The target was a glycoside hydrolase family 5 domain-containing protein from Agaricales, possibly a single domain of it. Its site comprised an exposed β-strand and the neighbouring loops and helices, against which a 68-residue minibinder was placed. All structures and binding outcomes described here came from computational prediction, not measurement.

Target sequence: MSTSFMDMTWQYNNPSNPADAKIGPQTYDNHLYYSFGGVTDPNEEAYMTHICNLDRIEKAGALRNTPLWFGEWSLATQFGASDEFLHKWADAQKLAYSKSAGWIFWNFKIELSSRSGNTARQWSYMEGIRRGYFTKDPSKLNNPRVCDPYIRK

Starting binder: GEEEAERELIRIMRESLREARRRGKFIFIMLDPSDSPEEALAKAREARRVLPGAFILPGNPRILRRLQ

Here is the predicted structure of the unmutated complex.
């Protein structure tokens, strides 16, 4: 499995991608989905350690590939995630991506059903609101210090 | 109708882009690409009421291209 960020075919030919749609400033786009694999080990500790020490914005700046933004992400994981973890996972991702030019969450709302209910926790922004993973203000976090235990020493 | 819903959706999305440019930060939430223009408009209106500070992008590629 591979990470799909910076995939030229995906970025240029995806009409939902703002860079392909030429909406807003021209930017360097990352589609960072940990659930697709190839990013870090598939467990809670590894996910938190990786996202809390993410250095892609600094590396992009050093290469003059700026501004950087995260044009697709969700709360999806490679493992069964508790509500407790998803609270941390939502805050940690927003903290990391907020240092960039911006982000686009996939997806606003999916229909709740017996088949989709558990999936909605990780793919529906409105379900994330209902569950308390996200605050009502998308620019805010529940715990802005969520990454402190995971910062590399 | 569908055409009227699409025009109103495009107006809302363009307003969202102007606000994002003013703020210098792009925070968006994608709509389902399979939504009809009427469904997308209803969701965009809901999002404006309940998610201050977020902007909604149409997932439908034809509508999204009209924002260019």
């Amino acid at each position: 499995m591979s990470t799909s960020f910076m995939d030229m075919t995906w970025q240029y030919n995806n009409p939902s991608n703002p860079a392909d749609a030429k909406i807003g400033p021209q930017t360097y786009d990352n589609h960072l989905y940990y659930s697709f694999g190839g990013v870090t080990d598939p467990n809670e500790e590894a996910y938190m350690t990786h996202i809390c020490n993410l250095d892609r914005i600094e590396k992009a700046g050093a290469l003059r590939n700026t501004p950087l933004w995260f044009g697709e992400w969700s709360l999806a994981t490679q493992f069964g995630a508790s509500d407790e973890f998803l609270h941390k996972w939502a805050d940690a991702q927003k903290l990391a991506y907020s240092k960039s030019a911006g982000w686009i969450f996939w997806n606003f709302k999916i229909e709740l059903s017996s088949r989709s209910g558990n999936t909605a926790r990780q793919w529906s922004y409105m379900e994330g609101i209902r569950r308390g993973y996200f605050t009502k203000d998308p620019s805010k976090l529940n715990n802005p210090r969520v990454c402190d235990p995971y910062i590399r020493k | 109708g569908e055409e009227e819903a699409e025009r109103e959706l495009i107006r809302i999305m363009r307003e969202s882009l102007r606000e994002a440019r003013r703020r210098g930060k792009f925070i968006f939430i994608m709509l389902d690409p399979s939504d009809s223009p009427e469904e997308a408009l209803a969701k965009a209106r809901e999002a404006r009421r309940v998610l201050p500070g977020a902007f909604i992008l149409p997932g439908n590629p034809r509508i999204l291209r009209r924002l260019q």

In the starting model, the binder's first strand paired with the target backbone between A101 and F108, and its second helix lay against the target's F108, K109 and M126. Each variant was compared with the parent, the best design up to that point. Substitutions always refer to the binder, and the contacts listed for them are target residues.

## Variant 1: L57A+L64R

L57, in the second strand, rested against the target's I104, while L64, in the third helix, made no consistent contact. With L57A+L64R, the parent was predicted to remain the better binder. The variant could not be placed reliably, perhaps because alanine left I104 less well covered.

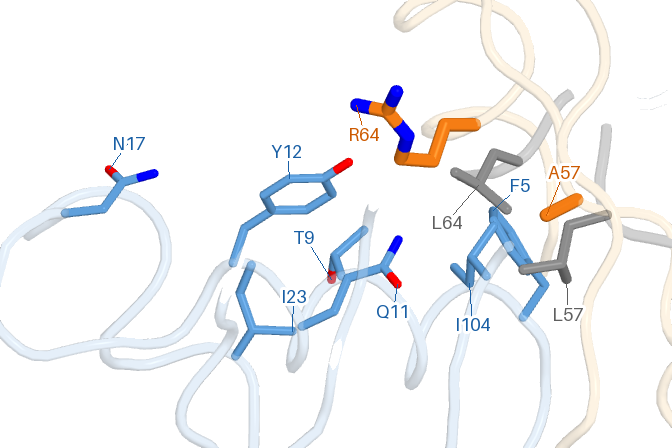
L57A and L64R near the target's F5 and I104, with old side chains gray, new ones orange and target residues blue. Dashes in these pictures mark polar contacts in a single prediction; a bond that most other predictions lack is treated as absent in the text.

## Variant 2: L17E+I29V+L31E

L17, in the first helix, had no stable target contact; I29, in the first strand, touched F108 and Y125, and the loop residue L31 touched F108. There was reason to expect weaker binding from these substitutions. No dependable complex emerged. A shorter side chain and a carboxylate may both have suited this aromatic surface poorly.

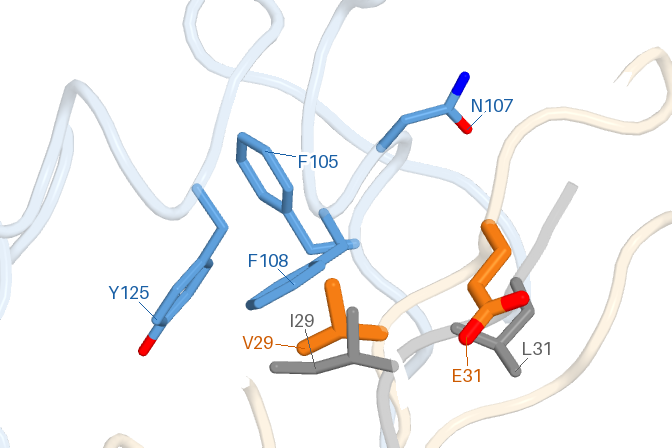
I29V and L31E beside the target's F108 and Y125.

## Variant 3: M30F+E46Y

M30 lay against the target's I104 and W106 and shared backbone hydrogen bonds with F105 and F108. E46, in the second helix, touched F108 and formed a salt bridge with K109. Against the parent, predicted binding was much weaker, and the placement was uncertain. Tyrosine could not supply the salt bridge, and phenylalanine may have fitted less well than flexible methionine.

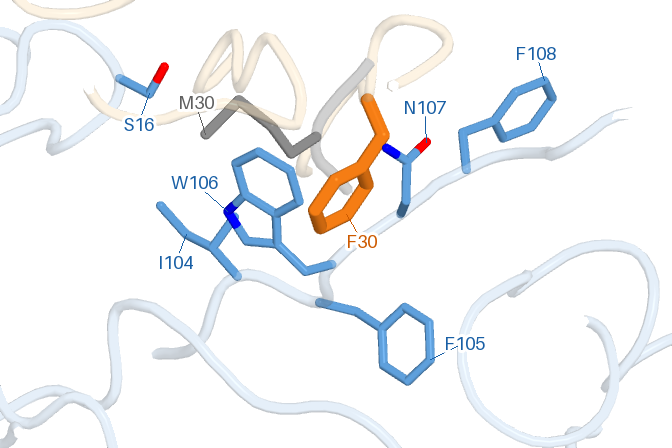
M30F near the target's I104 and W106, overlaid on the parent's pose.

## Variant 4: L17I+K43Q

L17 lacked a regular partner, and K43, in the second helix, leaned on the target's F108. The pair left predicted binding about unchanged, and the parent was kept. I17 reached F5, and Q43 touched both F108 and K109. The binder's I29 gained W103 and its D32 engaged N107 and K109, while its V50 lost M126. The added contacts brought no clear advantage.

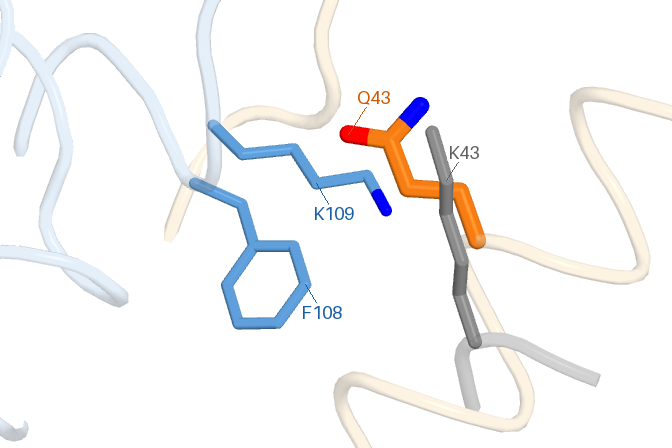
K43Q beside the target's F108 and K109.

## Variant 5: F28Q+A54M

F28 paired through its backbone with the target's W103 and F105 and set its ring against I104; A54, in a loop, touched P138. The parent was predicted to outperform this variant, whose binding mode was unresolved. Glutamine could in principle keep the backbone bonds, so lost hydrophobic packing or crowding by methionine seemed likelier causes.

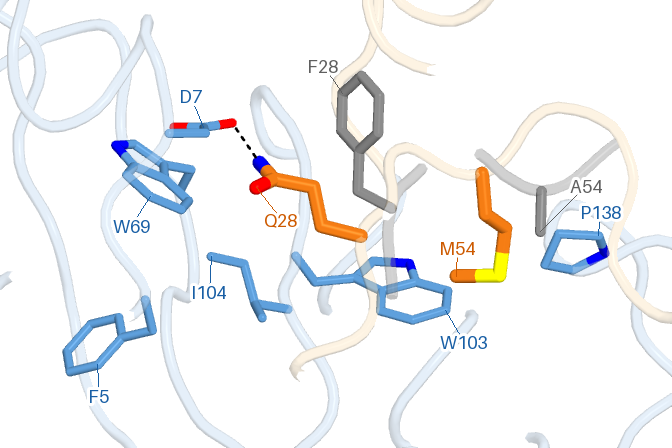
F28Q and A54M near the target's W103, I104 and P138.

## Variant 6: L17M+E46A+L57Y

L17 had no lasting contact, E46 met the target's F108 and K109, and L57 met I104. Binding was expected to be weaker with these substitutions, and no trustworthy arrangement was found. Loss of the salt bridge or the bulk of tyrosine could have been responsible.

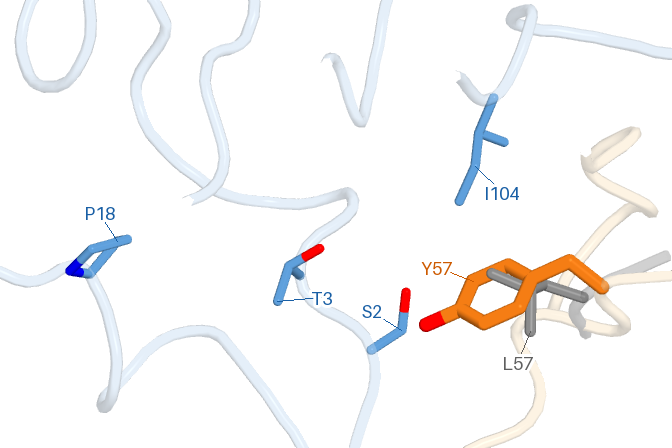
L57Y near the target's T3 and I104.

## Variant 7: L31Y+A47M+L51F

L31 and the second helix's A47 both touched the target's F108, and the loop residue L51 contacted F108, Y125, M126 and I129. Relative to the parent, modelled binding was far weaker, with no settled pose. Enlarging all three side chains probably overfilled the space around F108.

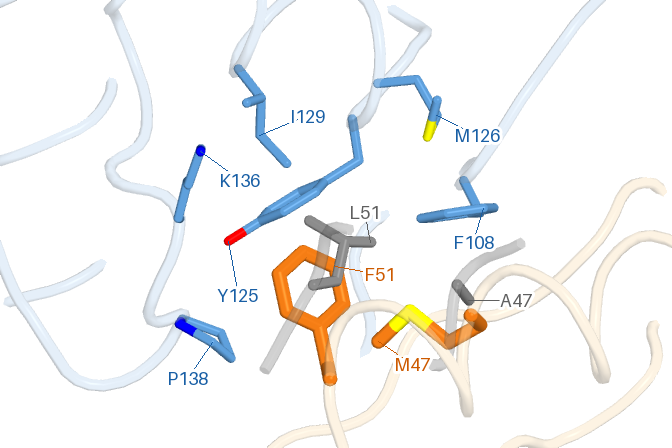
A47M and L51F among the target's F108, Y125, M126 and I129.

## Variant 8: E46D+L64A

E46 bridged to the target's K109 and lay on F108, whereas L64 had no consistent partner. The pair greatly weakened predicted binding and left the complex poorly defined. Aspartate kept the charge but may have been too short to serve both partners, although L64A could also have disturbed the binder's fold.

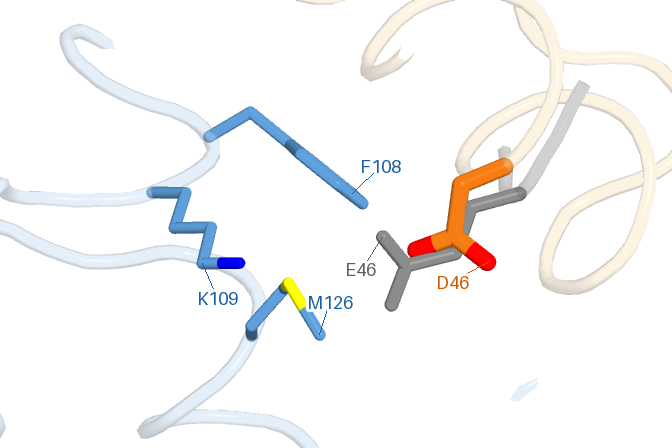
E46D near the target's F108 and K109.

## Variant 9: L17D+P61E

Neither L17 nor P61, in the third helix, touched the target consistently. With both replaced, the parent was still the better binder in the prediction, and the variant had no reliable placement. The contacts did not explain this; an effect on the binder's own structure was possible.

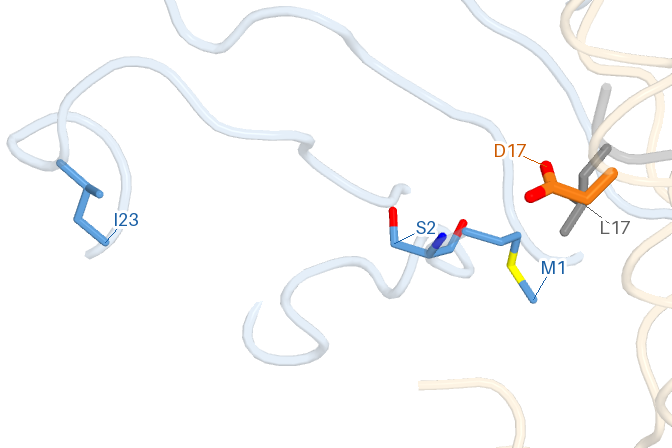
L17D near the target's M1, S2 and I23.

## Variant 10: M30L+L31F+K43R

M30 covered the target's I104 and W106 within the strand pairing, while L31 and K43 flanked F108. The model gave reason to expect weaker binding and offered no convincing complex. Each substitution kept its chemical class, suggesting that shape mattered here as well.

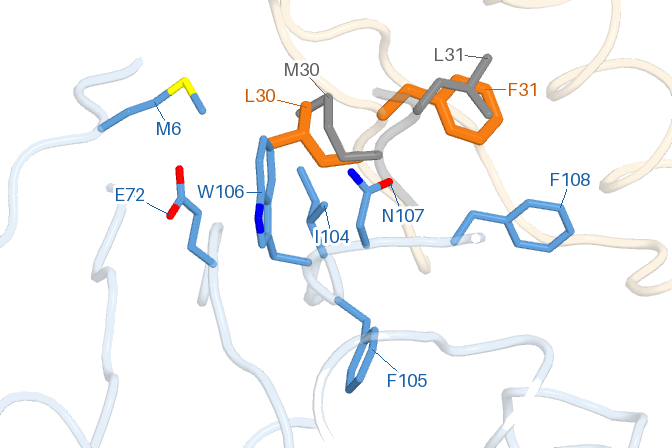
M30L and L31F near the target's I104, W106 and F108.

## Variant 11: L17A+D32N

L17 made no steady contact, and the loop residue D32 only grazed the target's N107. Compared with the parent, computed binding was weaker and the pose doubtful. Such marginal contacts offered little explanation.

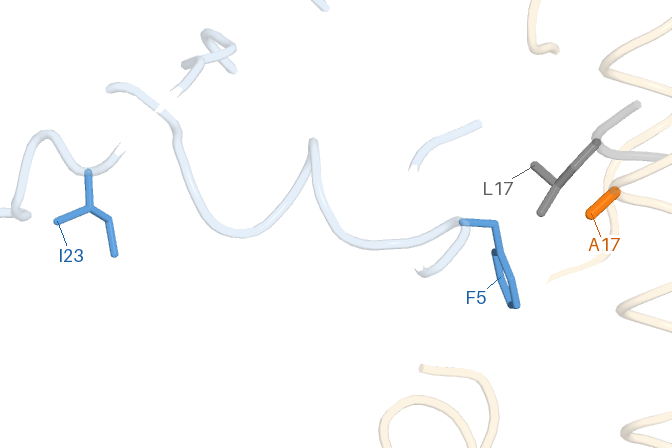
L17A near the target's F5 and I23.

## Variant 12: F26L+E46I

F26, in the first strand, shared backbone hydrogen bonds with the target's A101 and W103; E46 contacted F108 and K109. These substitutions weakened predicted binding, and no clear binding mode remained. This again coincided with removal of the glutamate, though the loss of the ring at 26 may have contributed.

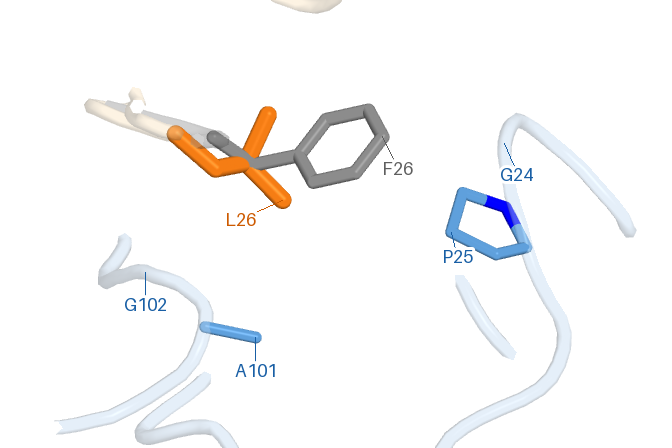
F26L beside the target's A101 and G102, overlaid on the parent's pose.

## Variant 13: K25N+F26W+L51G

The loop residue K25 hydrogen-bonded to the target backbone at S98 and S100, F26 paired with A101 and W103, and L51 touched F108, Y125, M126 and I129. The variant was predicted to outperform the parent and took its place, carrying all three substitutions forward.

The pose shifted. W26 kept the backbone bonds and added packing against M8 and W69, while N25 only brushed A101 and G51 brushed K136. The binder's I29 gained P138, its E46 gained M126, and its K43 hydrogen-bonded to the backbone of K109, but its L57 left I104. The larger ring may have filled a hydrophobic patch while glycine let the binder settle differently; their contributions could not be separated.

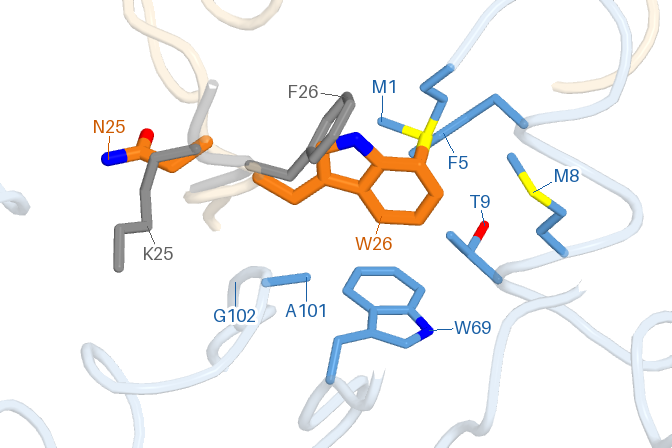
K25N and F26W near the target's M8, W69 and A101.

## Variant 14: P52Y+P61F

In the new parent, the loop residue P52 sat against the target's I129 and P138, and P61 had no regular contact. Much weaker binding was expected from this pair, which could not be positioned with confidence. Tyrosine may have crowded the site, or losing the prolines may have loosened the binder's backbone.

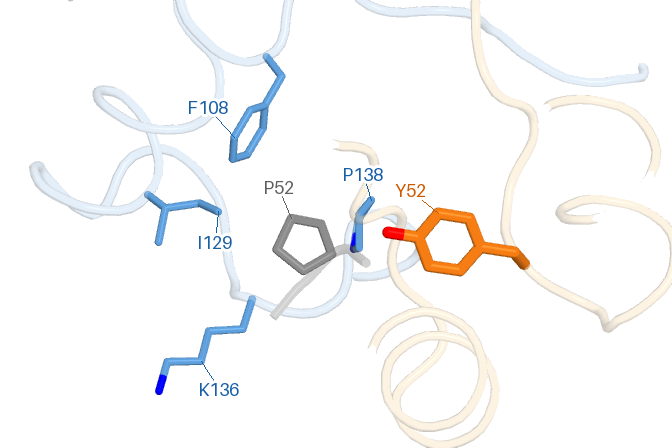
P52Y near the target's I129 and P138, overlaid on the parent's pose.

## Variant 15: R21W+A47I

R21, in the first helix, had no persistent contact, while A47 faced the target's F108. Against the parent, predicted binding was far weaker, without a credible pose. As in variant 7, a larger residue at 47 may not have fitted beside F108, though neither variant isolated it.

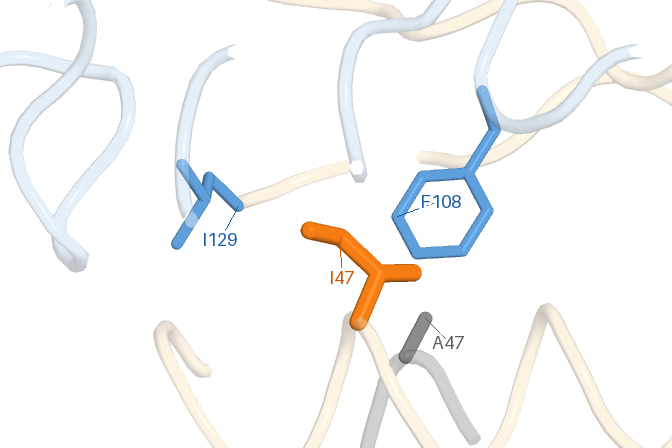
A47I beside the target's F108 and I129.

## Variant 16: V50D+L64R

V50, in the second helix, now touched the target's I129, and L64 touched M6. The pair greatly strengthened predicted binding, and this variant became the parent.

D50 only skimmed M126 and K136, and R64 skimmed M6. Elsewhere, the binder's I29 gained F105, E46 gained F108 and F55 gained D137, while its K43 lost side-chain packing on K109 and its P52 lost I129. Charged residues may have suited these peripheral positions, but their faint contacts did not explain so large a gain. L64R had also appeared in the weaker variant 1, so its effect was unclear.

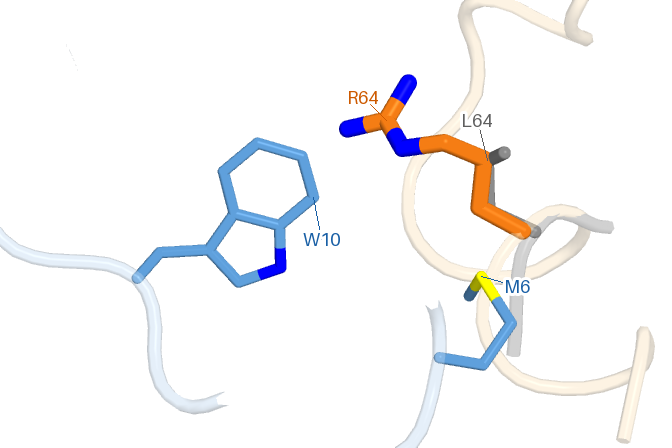
L64R near the target's M6 and W10.

## Variant 17: W26Y+G51L+F55H

W26 rested on the target's F5 and M8 and paired with A101 and W103. G51 lightly touched M126, I129 and K136, and F55, in the second strand, covered D137, P138 and S139. The parent was predicted to be by far the better binder.

Y26 touched W69 and kept only the backbone pairing with W103, and H55 had no stable contact. L51 regained its original partners, and the binder's A54 and L57 returned to P138 and I104. However, its I29 lost F105 and P138, and its E46 lost M126. This partial return to the starting contacts apparently did not compensate for the lost aromatic packing.

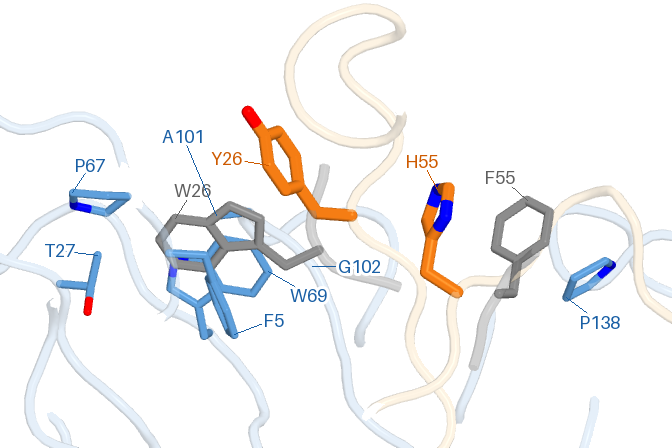
W26Y and F55H near the target's F5, W69 and P138.

## The final design and the target's preferences

The best design was variant 16, carrying K25N+F26W+V50D+L51G+L64R. It was predicted to bind far better than the starting design, with a confidently modelled interface.

Final binder: GEEEAERELIRIMRESLREARRRGNWIFIMLDPSDSPEEALAKAREARRDGPGAFILPGNPRIRRRLQ

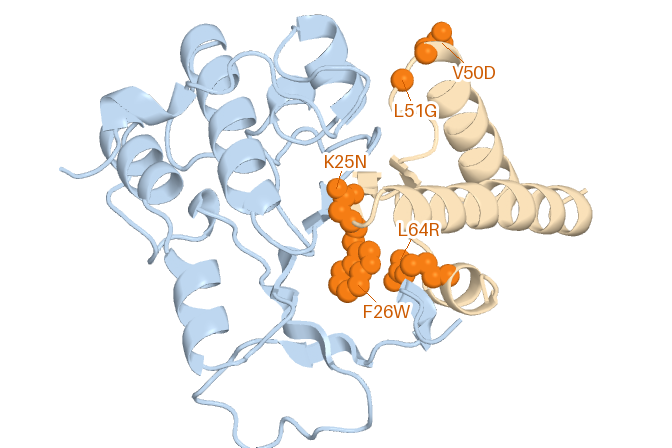
The final complex, with the target pale blue, the binder pale orange and side chains that differ from the start as orange spheres.

Because substitutions were always combined, preferences at single positions remained inferences. The predictions favored a binder strand at positions 26–30 paired with the target backbone from A101 to F108. Its side chains were hydrophobic: tryptophan at 26 against the target's F5 and M8, F28 and M30 over I104, and I29 among W103, F105, F108 and Y125.

Around the target's F108, they favored the binder's L31, a small residue at 47, lysine or possibly glutamine at 43, and glutamate at 46 to reach the target's K109. The binder's P52 and F55 covered the target's P138, with glycine at 51 and charged residues accommodated at 50 and 64. The predictions argued against added bulk beside F108, replacing the glutamate at 46, and smaller or more polar side chains along the paired strand.